The target, the reductase component of p-hydroxyphenylacetate 3-hydroxylase from Nitrososphaerota: MDDGLRDLTARQEGLKAFMRLYPQGVTVVTTWVGDRAYGMTVSSFTSVSMNPPLVLIAIDRSANSYKAFTEAQMFAIHILSSSQALLSEIFAGRQKNHDKFKDVNYKEGPEKVPLLNDTLAYLVCRRYRIYEAGDHDLIICEVLDVVIKNPDLKPLIYRNRAYTTVAS

The starting design, an 81-residue minibinder: DDDDEDEEAILSLSSEELRELVEKYLKYMEERGEFDDLYDQLKNFLKNMKGDVSERMVKRFLALYKRRLEDGDDDDDDIFQ

Backbone model:
């Protein structure tokens, strides 16, 4: 059992501690499915490919919005600024049947996908492929459009259970 | 359960009551040494009372936070470990 290999719980706790040290940019991913908008704060975001231009997000299978995000074909991914920590908290909320957009200003984008205001940038993308990976799905998206809005703003970063930003 | 009732109570606060609640929350953060970007944003909300952050957004955040704090919630979103 402890013969050089830690049990599952210990490995999970170790991974959590490890990831708290790793600074992550904060994004909000939005979509429109059926008759309503959906949005989720995601830090598990990365570029994947330049040809074709692909990005990846990881979505928790237990998230209230999971079904919507796996059914969605079109997304917008927003890089939040250091002034948008509250927006991050709203879209990270786990309340069931809660319309996170009720008190959030946004513009309607392609296929009604919400475009959030005052972010550093956003991209519009379409689903390319989904992979299951443990308790998450990896959604690969092909980038269709990139809009740089406020490139001089400092980015929102999450590290050690706190919101921070870059030095200068 | 009574999550909706707590949210409705906070959402119905007057502007003055909301400011008092935000001040309490900021003091809680200060006592814990939590001077991060969320703290700064809420502090700026108190100074400006308008702009990009609406009273309704602040109320909604406080409702979420209050429930998590009182329940000892194991919210394991990958942002909030």
């Amino acid at each position: 059992m402890d013969d050089g290999l830690r049990d599952l719980t210990a490995r999970q706790e170790g991974l959590k501690a490890f990831m708290r040290l790793y600074p992550q940019g904060v994004t909000v991913v939005t979509t429109w499915v059926g008759d309503r908008a959906y949005g989720m704060t995601v830090s598990s975001f990365t570029s994947v490919s330049m040809n074709p231009p692909l990005v990846l997000i990881a979505i928790d299978r237990s998230a209230n919005s999971y079904k919507a995000f796996t059914e969605a074909q079109m997304f917008a991914i927003h890089i939040l600024s250091s002034s948008q920590a509250l927006l991050s908290e709203i879209f990270a909320g786990r309340q069931k049947n809660h319309d996170k957009f009720k008190d959030v200003n946004y513009k309607e984008g392609p296929e009604k996908v919400p475009l959030l205001n005052d972010t550093l940038a956003y991209l519009v993308c379409r689903r390319y492929r989904i992979y299951e990976a443990g308790d998450h799905d990896l959604i690969i998206c092909e980038v269709l459009d990139v809009v740089i809005k406020n490139p001089d703003l400092k980015p929102l970063i999450y590290r050690n259970r706190a919101y921070t930003t870059v030095a200068s | 359960d009574d999550d909706d009732e707590d949210e409705e109570a906070i959402l119905s606060l007057s502007s003055e009551e909301l400011r008092e609640l935000v001040e309490k929350y900021l003091k809680y953060m200060e006592e814990r040494g939590e001077f991060d970007d969320l703290y700064d944003q809420l502090k700026n909300f108190l100074k400006n009372m308008k702009g990009d952050v609406s009273e309704r957004m602040v109320k909604r955040f406080l409702a979420l936070y209050k429930r998590r704090l009182e329940d000892g919630d194991d919210d394991d979103d990958d942002i909030f470990q």

The site centred on a target helix bearing A85, L86, E89 and I90. It was flanked by a polar stretch containing Q95, H98, K102 and D103, and by strands presenting Y158, A162 and Y163. In the starting model, binder helix 3 lay between the central helix and Y163, helix 4 reached from the central helix to the polar stretch, and the C-terminal tail rested against Y158.

All structures and changes in binding described here were predicted, and none was measured.

## Round 1: Q41H + M57K

Binder Q41 hydrogen-bonded to the target backbone at S83, A85 and L86, while M57 rested against target L87 and D103. The double replacement ranked lower than the starting design, and the variant could not be placed reliably. A histidine ring may have been unable to reproduce the glutamine's hydrogen bonds, or lysine may have brought charge too near a nonpolar surface.

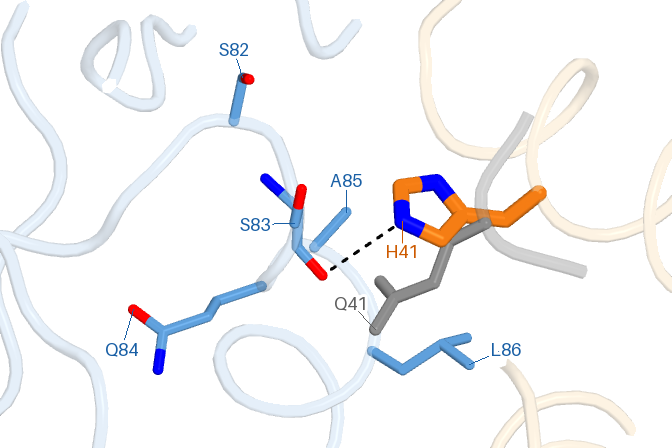
Q41H is shown beside target S83, A85 and L86, with the old side chain gray, the new one orange and target residues blue. Here and below, any dashes link polar atoms that lie close in one sampled model; only those that persist from model to model count as bonds in the text.

## Round 2: L42F + D78N

Binder L42 only grazed target L86, and D78 had no lasting partner. Computed binding went down relative to the start, and no dependable binding mode emerged. The contacts did not explain this, although a larger ring at position 42 might have disturbed the packing around helix 3.

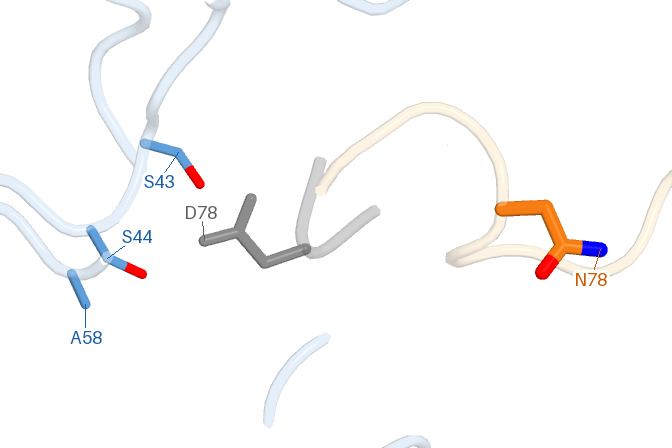
D78N is overlaid on the earlier pose, near target S43, S44 and A58.

## Round 3: V58I + R68T

In binder helix 4, V58 made marginal contact with target L86, and R68 formed a salt bridge with target E89. The calculation disfavored the pair and left its position on the target uncertain. Threonine is short and neutral, so loss of the salt bridge was a plausible cause, though the added bulk at position 58 could also have mattered.

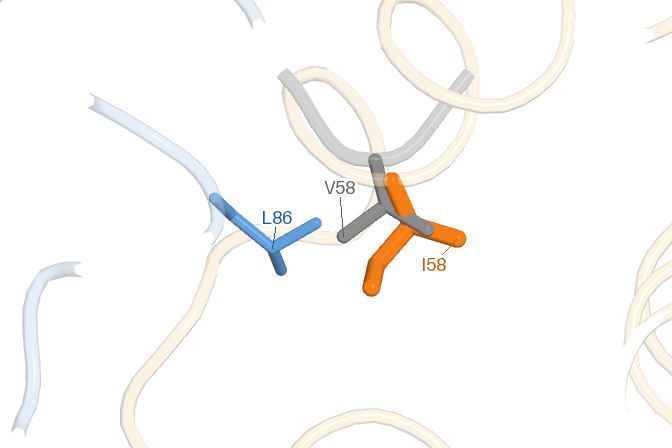
V58I is shown next to target L86.

## Round 4: D36W + D77I

Binder D36 lay against target A162 and Y163 and hydrogen-bonded to the Y163 backbone, whereas D77 made no persistent contact. By the model, this variant was less likely to bind than the start. Its placement was unresolved, but a bulky tryptophan may have fitted poorly where a small polar group had met the strand.

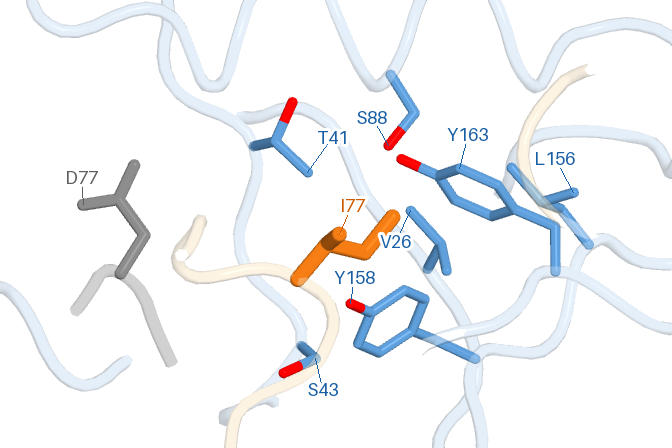
D77I is overlaid on the earlier pose, among target V26, T41, Y158 and Y163.

## Round 5: Q41E + I79D

Binder Q41 held the target backbone at the start of the central helix, and I79 leaned on target Y158. Computed binding was essentially unchanged, so the starting design remained the running best.

E41 kept the hydrogen bonds to target A85 and L86 but lost the one to S83, as might be expected of a carboxylate, which accepts hydrogen bonds but lacks the amide's donor. D79 formed a salt bridge with target R94. Binder Q81 gained contacts with target V42 and S43, and binder R60 bonded to the target backbone at D99. Gains and losses may have cancelled.

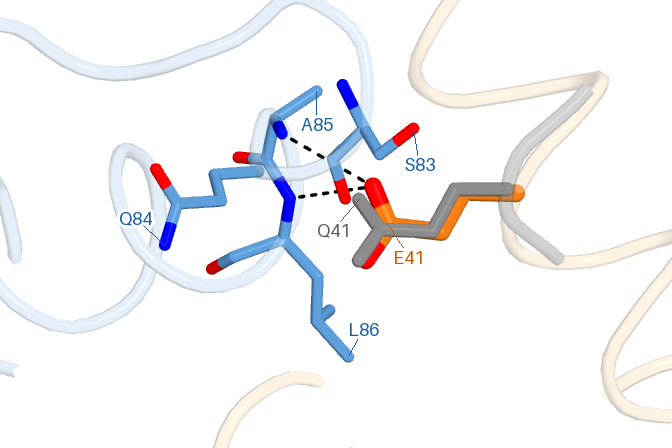
Q41E is shown with target S83, Q84, A85 and L86.

## Round 6: L38N + F61Y

Binder L38 and F61 both covered target L86 and E89, with L38 also reaching A85 and Y163. Together the replacements were expected to hurt, and the model settled on no clear complex. Each added a polar group to a largely nonpolar contact, where burying it was probably costly.

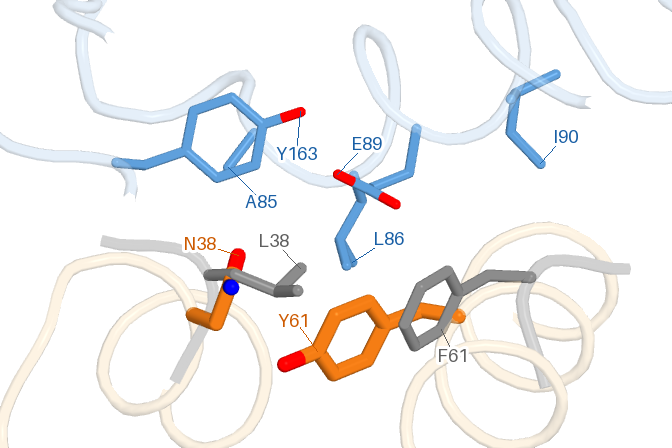
L38N and F61Y are shown around target A85, L86, E89 and Y163.

## Round 7: E34K + L64I

Binder E34 sat in a loop without a regular target partner, while L64 touched target I90, G93 and Q95. The variant ranked higher than the start and became the running best.

K34 hydrogen-bonded to the backbone of target R161. I64 stayed against I90 and G93 but left Q95, and binder M57 now reached target I90 as well. The new hydrogen bond or a closer fit around I90 could have accounted for the gain, but the two were not separated.

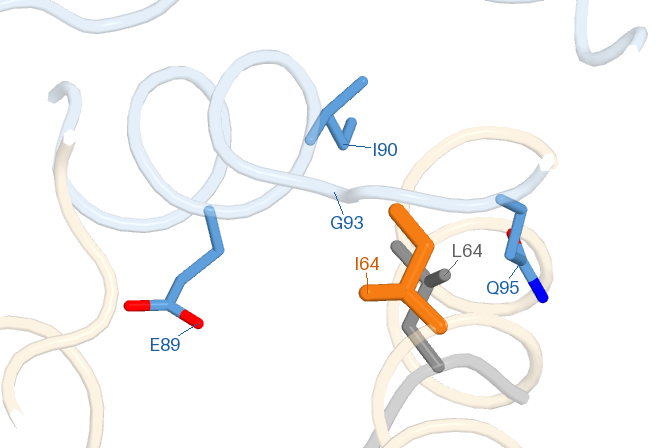
L64I is shown with target E89, I90, G93 and Q95.

## Round 8: R60M + A63P

Binder R60 lay along target I90, hydrogen-bonded to H98 and paired with the charge of D103. Binder A63 just brushed target Q95. Computed binding fell sharply from the new running best, with no trustworthy placement. Methionine could not supply the arginine's salt bridge, and proline probably distorted helix 4; either might have been enough.

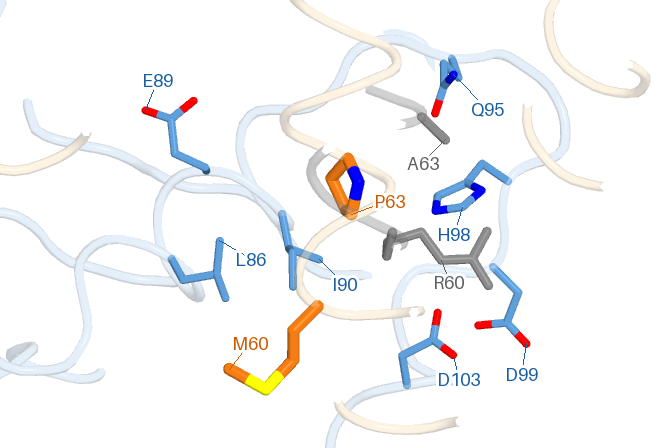
R60M and A63P are overlaid on the earlier pose, near target I90, Q95, H98 and D103.

## Round 9: E7S + Q41Y

Binder E7 scarcely reached target H98, while Q41 still bonded to the target backbone at S83, A85 and L86. The calculation strongly disfavored this pair, and the bound geometry was uncertain. As with histidine in round 1, a ring at position 41 probably suited these backbone groups less well than flexible glutamine or glutamate, although neither ring was tested alone.

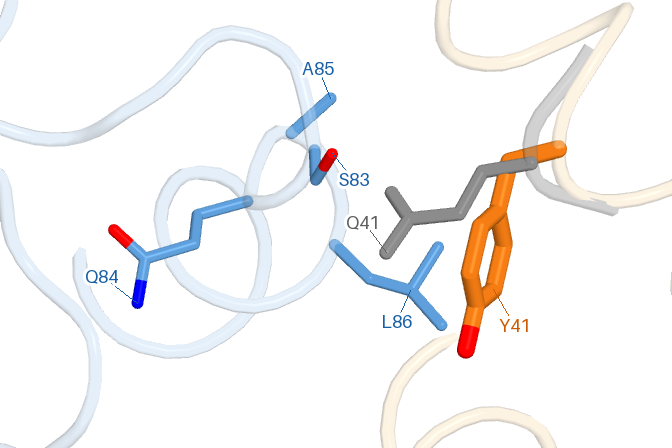
Q41Y is shown beside target S83, Q84, A85 and L86.

## Round 10: F61I + D76Y

Binder F61 sat against target L86 and E89, and D76 made a backbone hydrogen bond with target R161. The variant ranked far lower than the running best and yielded no reliable complex. Isoleucine may have covered this surface less fully than the flat phenyl ring. With round 6, this suggested a preference for phenylalanine, though a second replacement clouded both comparisons.

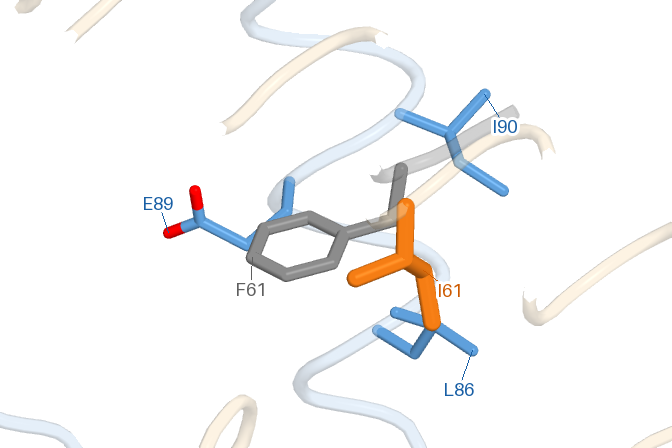
F61I is overlaid on the earlier pose, beside target L86, E89 and I90.

## Round 11: V58P + Q81D

Binder V58 lightly touched target L86, and the terminal Q81 lay against target D60 and R94. The model made this variant much less likely to bind and could not position it with confidence. Proline lacks the backbone NH that a helix needs and may have disrupted helix 4, while aspartate may have been repelled by target D60.

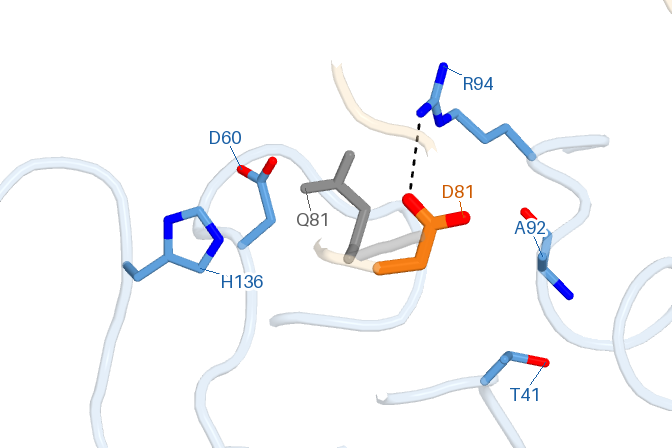
Q81D is shown among target T41, D60, R94 and H136.

## Round 12: D37L + I79P

Binder D37 shared a backbone-to-backbone hydrogen bond with target Y163 and rested against Y163 and T164. In the running best, binder I79 touched target A92. Computed binding rose substantially, and both replacements were carried forward.

L37 preserved the backbone bond and the packing, and extended to target S82. P79 made only light contact with target Y158. Elsewhere, binder M57 left target L86, and binder R56 approached the like-charged target K102. Leucine plausibly covered the strand without the cost of burying a charge, and proline may have stiffened the tail, but neither could be credited alone.

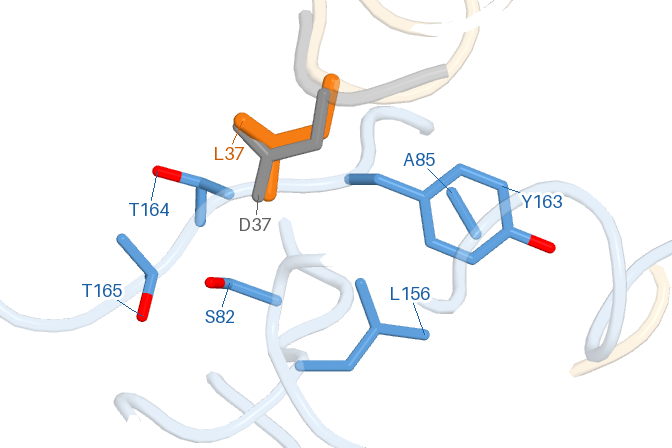
D37L is shown with target S82, Y163 and T164.

## Round 13: D36I + I64V

Binder D36 still hydrogen-bonded to the backbone of target Y163, and I64 fitted against target I90 and G93. These replacements were expected to hurt greatly, and no well-defined complex was obtained. Like tryptophan in round 4, isoleucine removed the carboxylate that met the strand. Valine may also have been too short for the space that leucine and isoleucine had filled.

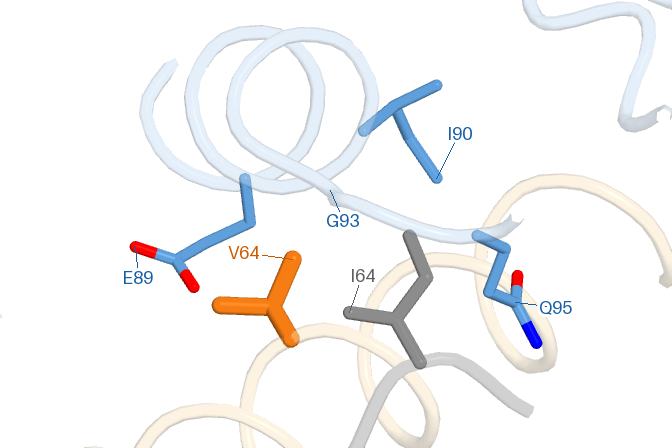
I64V is overlaid on the earlier pose, near target E89, I90, G93 and Q95.

## Round 14: L38F + D76S

Binder L38 nestled among target A85, L86, E89 and Y163, and D76 by now formed a salt bridge with target R161. The variant ranked lower and was set aside.

F38 kept the same neighbours, whereas S76 had no stable contact. Binder Q41 lost its bond to target A85, and binder K34 came near the positive R161. New contacts from binder M57 to target L86 and binder Y65 to target G93 evidently did not compensate. The lost salt bridge, or a shift of helix 3 to admit the ring, may have been responsible.

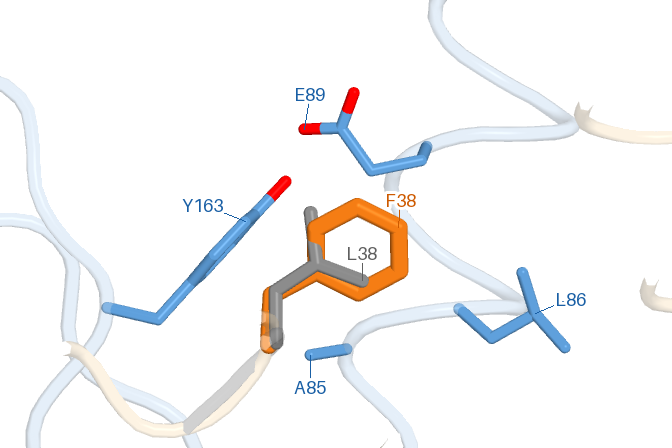
L38F is shown among target A85, L86, E89 and Y163.

## Round 15: L11M + S54T

Neither binder L11, in helix 1, nor S54, in the loop before helix 4, touched the target consistently. The calculation favored the variant, which became the running best.

Both new side chains only skimmed target D103. Binder R56 gained a hydrogen bond to the backbone of target K102 and no longer sat close to its charge. Binder M57 returned to target L86, although binder D52 neared the like-charged target D118. The benefit was probably indirect, through the seating of helix 4.

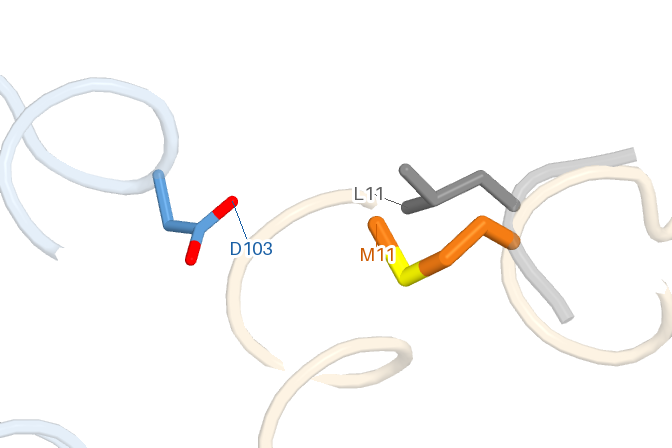
L11M is shown near target D103.

## Round 16: F35E + K47E

Binder F35 and K47 both lacked sustained contact with the target. The variant ranked about level with the running best and was not adopted. Neither glutamate engaged the target, which probably explained the tolerance. Binder Y65 gained contacts with target E89 and G93, while binder M57 and I64 lost theirs with target L86 and G93, respectively.

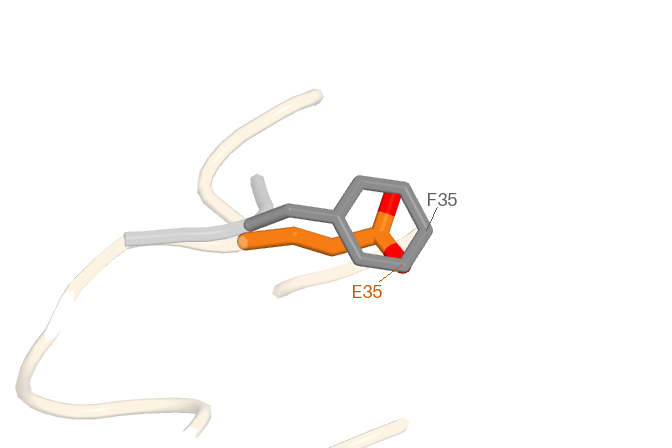
F35E is shown with no target residue near enough to draw.

## The final design and what the predictions favored

The best design came from round 15 and ranked far higher than the start. It carried L11M + E34K + D37L + S54T + L64I + I79P, and its interface was predicted with confidence.

Final sequence: DDDDEDEEAIMSLSSEELRELVEKYLKYMEERGKFDLLYDQLKNFLKNMKGDVTERMVKRFLAIYKRRLEDGDDDDDDPFQ

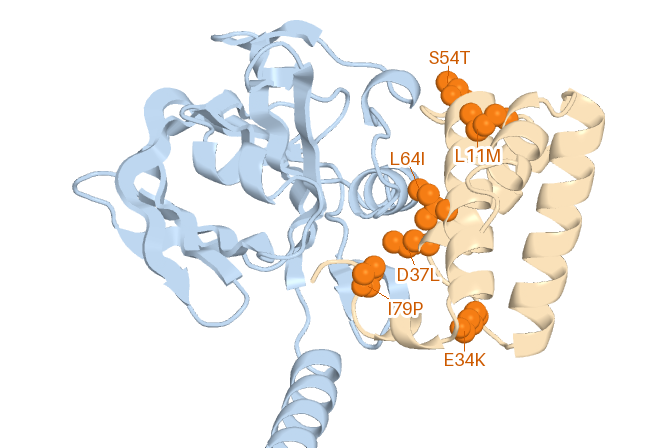
The final complex is shown with the target pale blue, the binder pale orange and side chains that differ from the start as orange spheres.

The predictions favored a closely fitted nonpolar cover over target L86 and I90, supplied by binder L38, V53, M57, F61 and I64. At the target strand around Y163, they favored aspartate at binder position 36 beside a hydrophobic residue at 37, both hydrogen-bonded to the target backbone. In the binder tail, P79 lay against target Y158, and the aromatic F80, never varied, sat among target V26, A92, Y158 and Y163.

Polar anchors surrounded this core. Binder position 41 appeared to need a flexible hydrogen-bonding side chain such as glutamine or glutamate. Binder R56 and R60 met the negative charge of target D103, and R68 met that of E89, while binder D77 paired with target K16.

Because replacements came in pairs, single-position preferences remained inferences. Within that limit, the predictions argued against proline in helix 4, rings at position 41, bulky nonpolar residues at 36, altered size or polarity at 38 and 61, a shorter side chain at 64, and removal of the arginines facing the target's acids.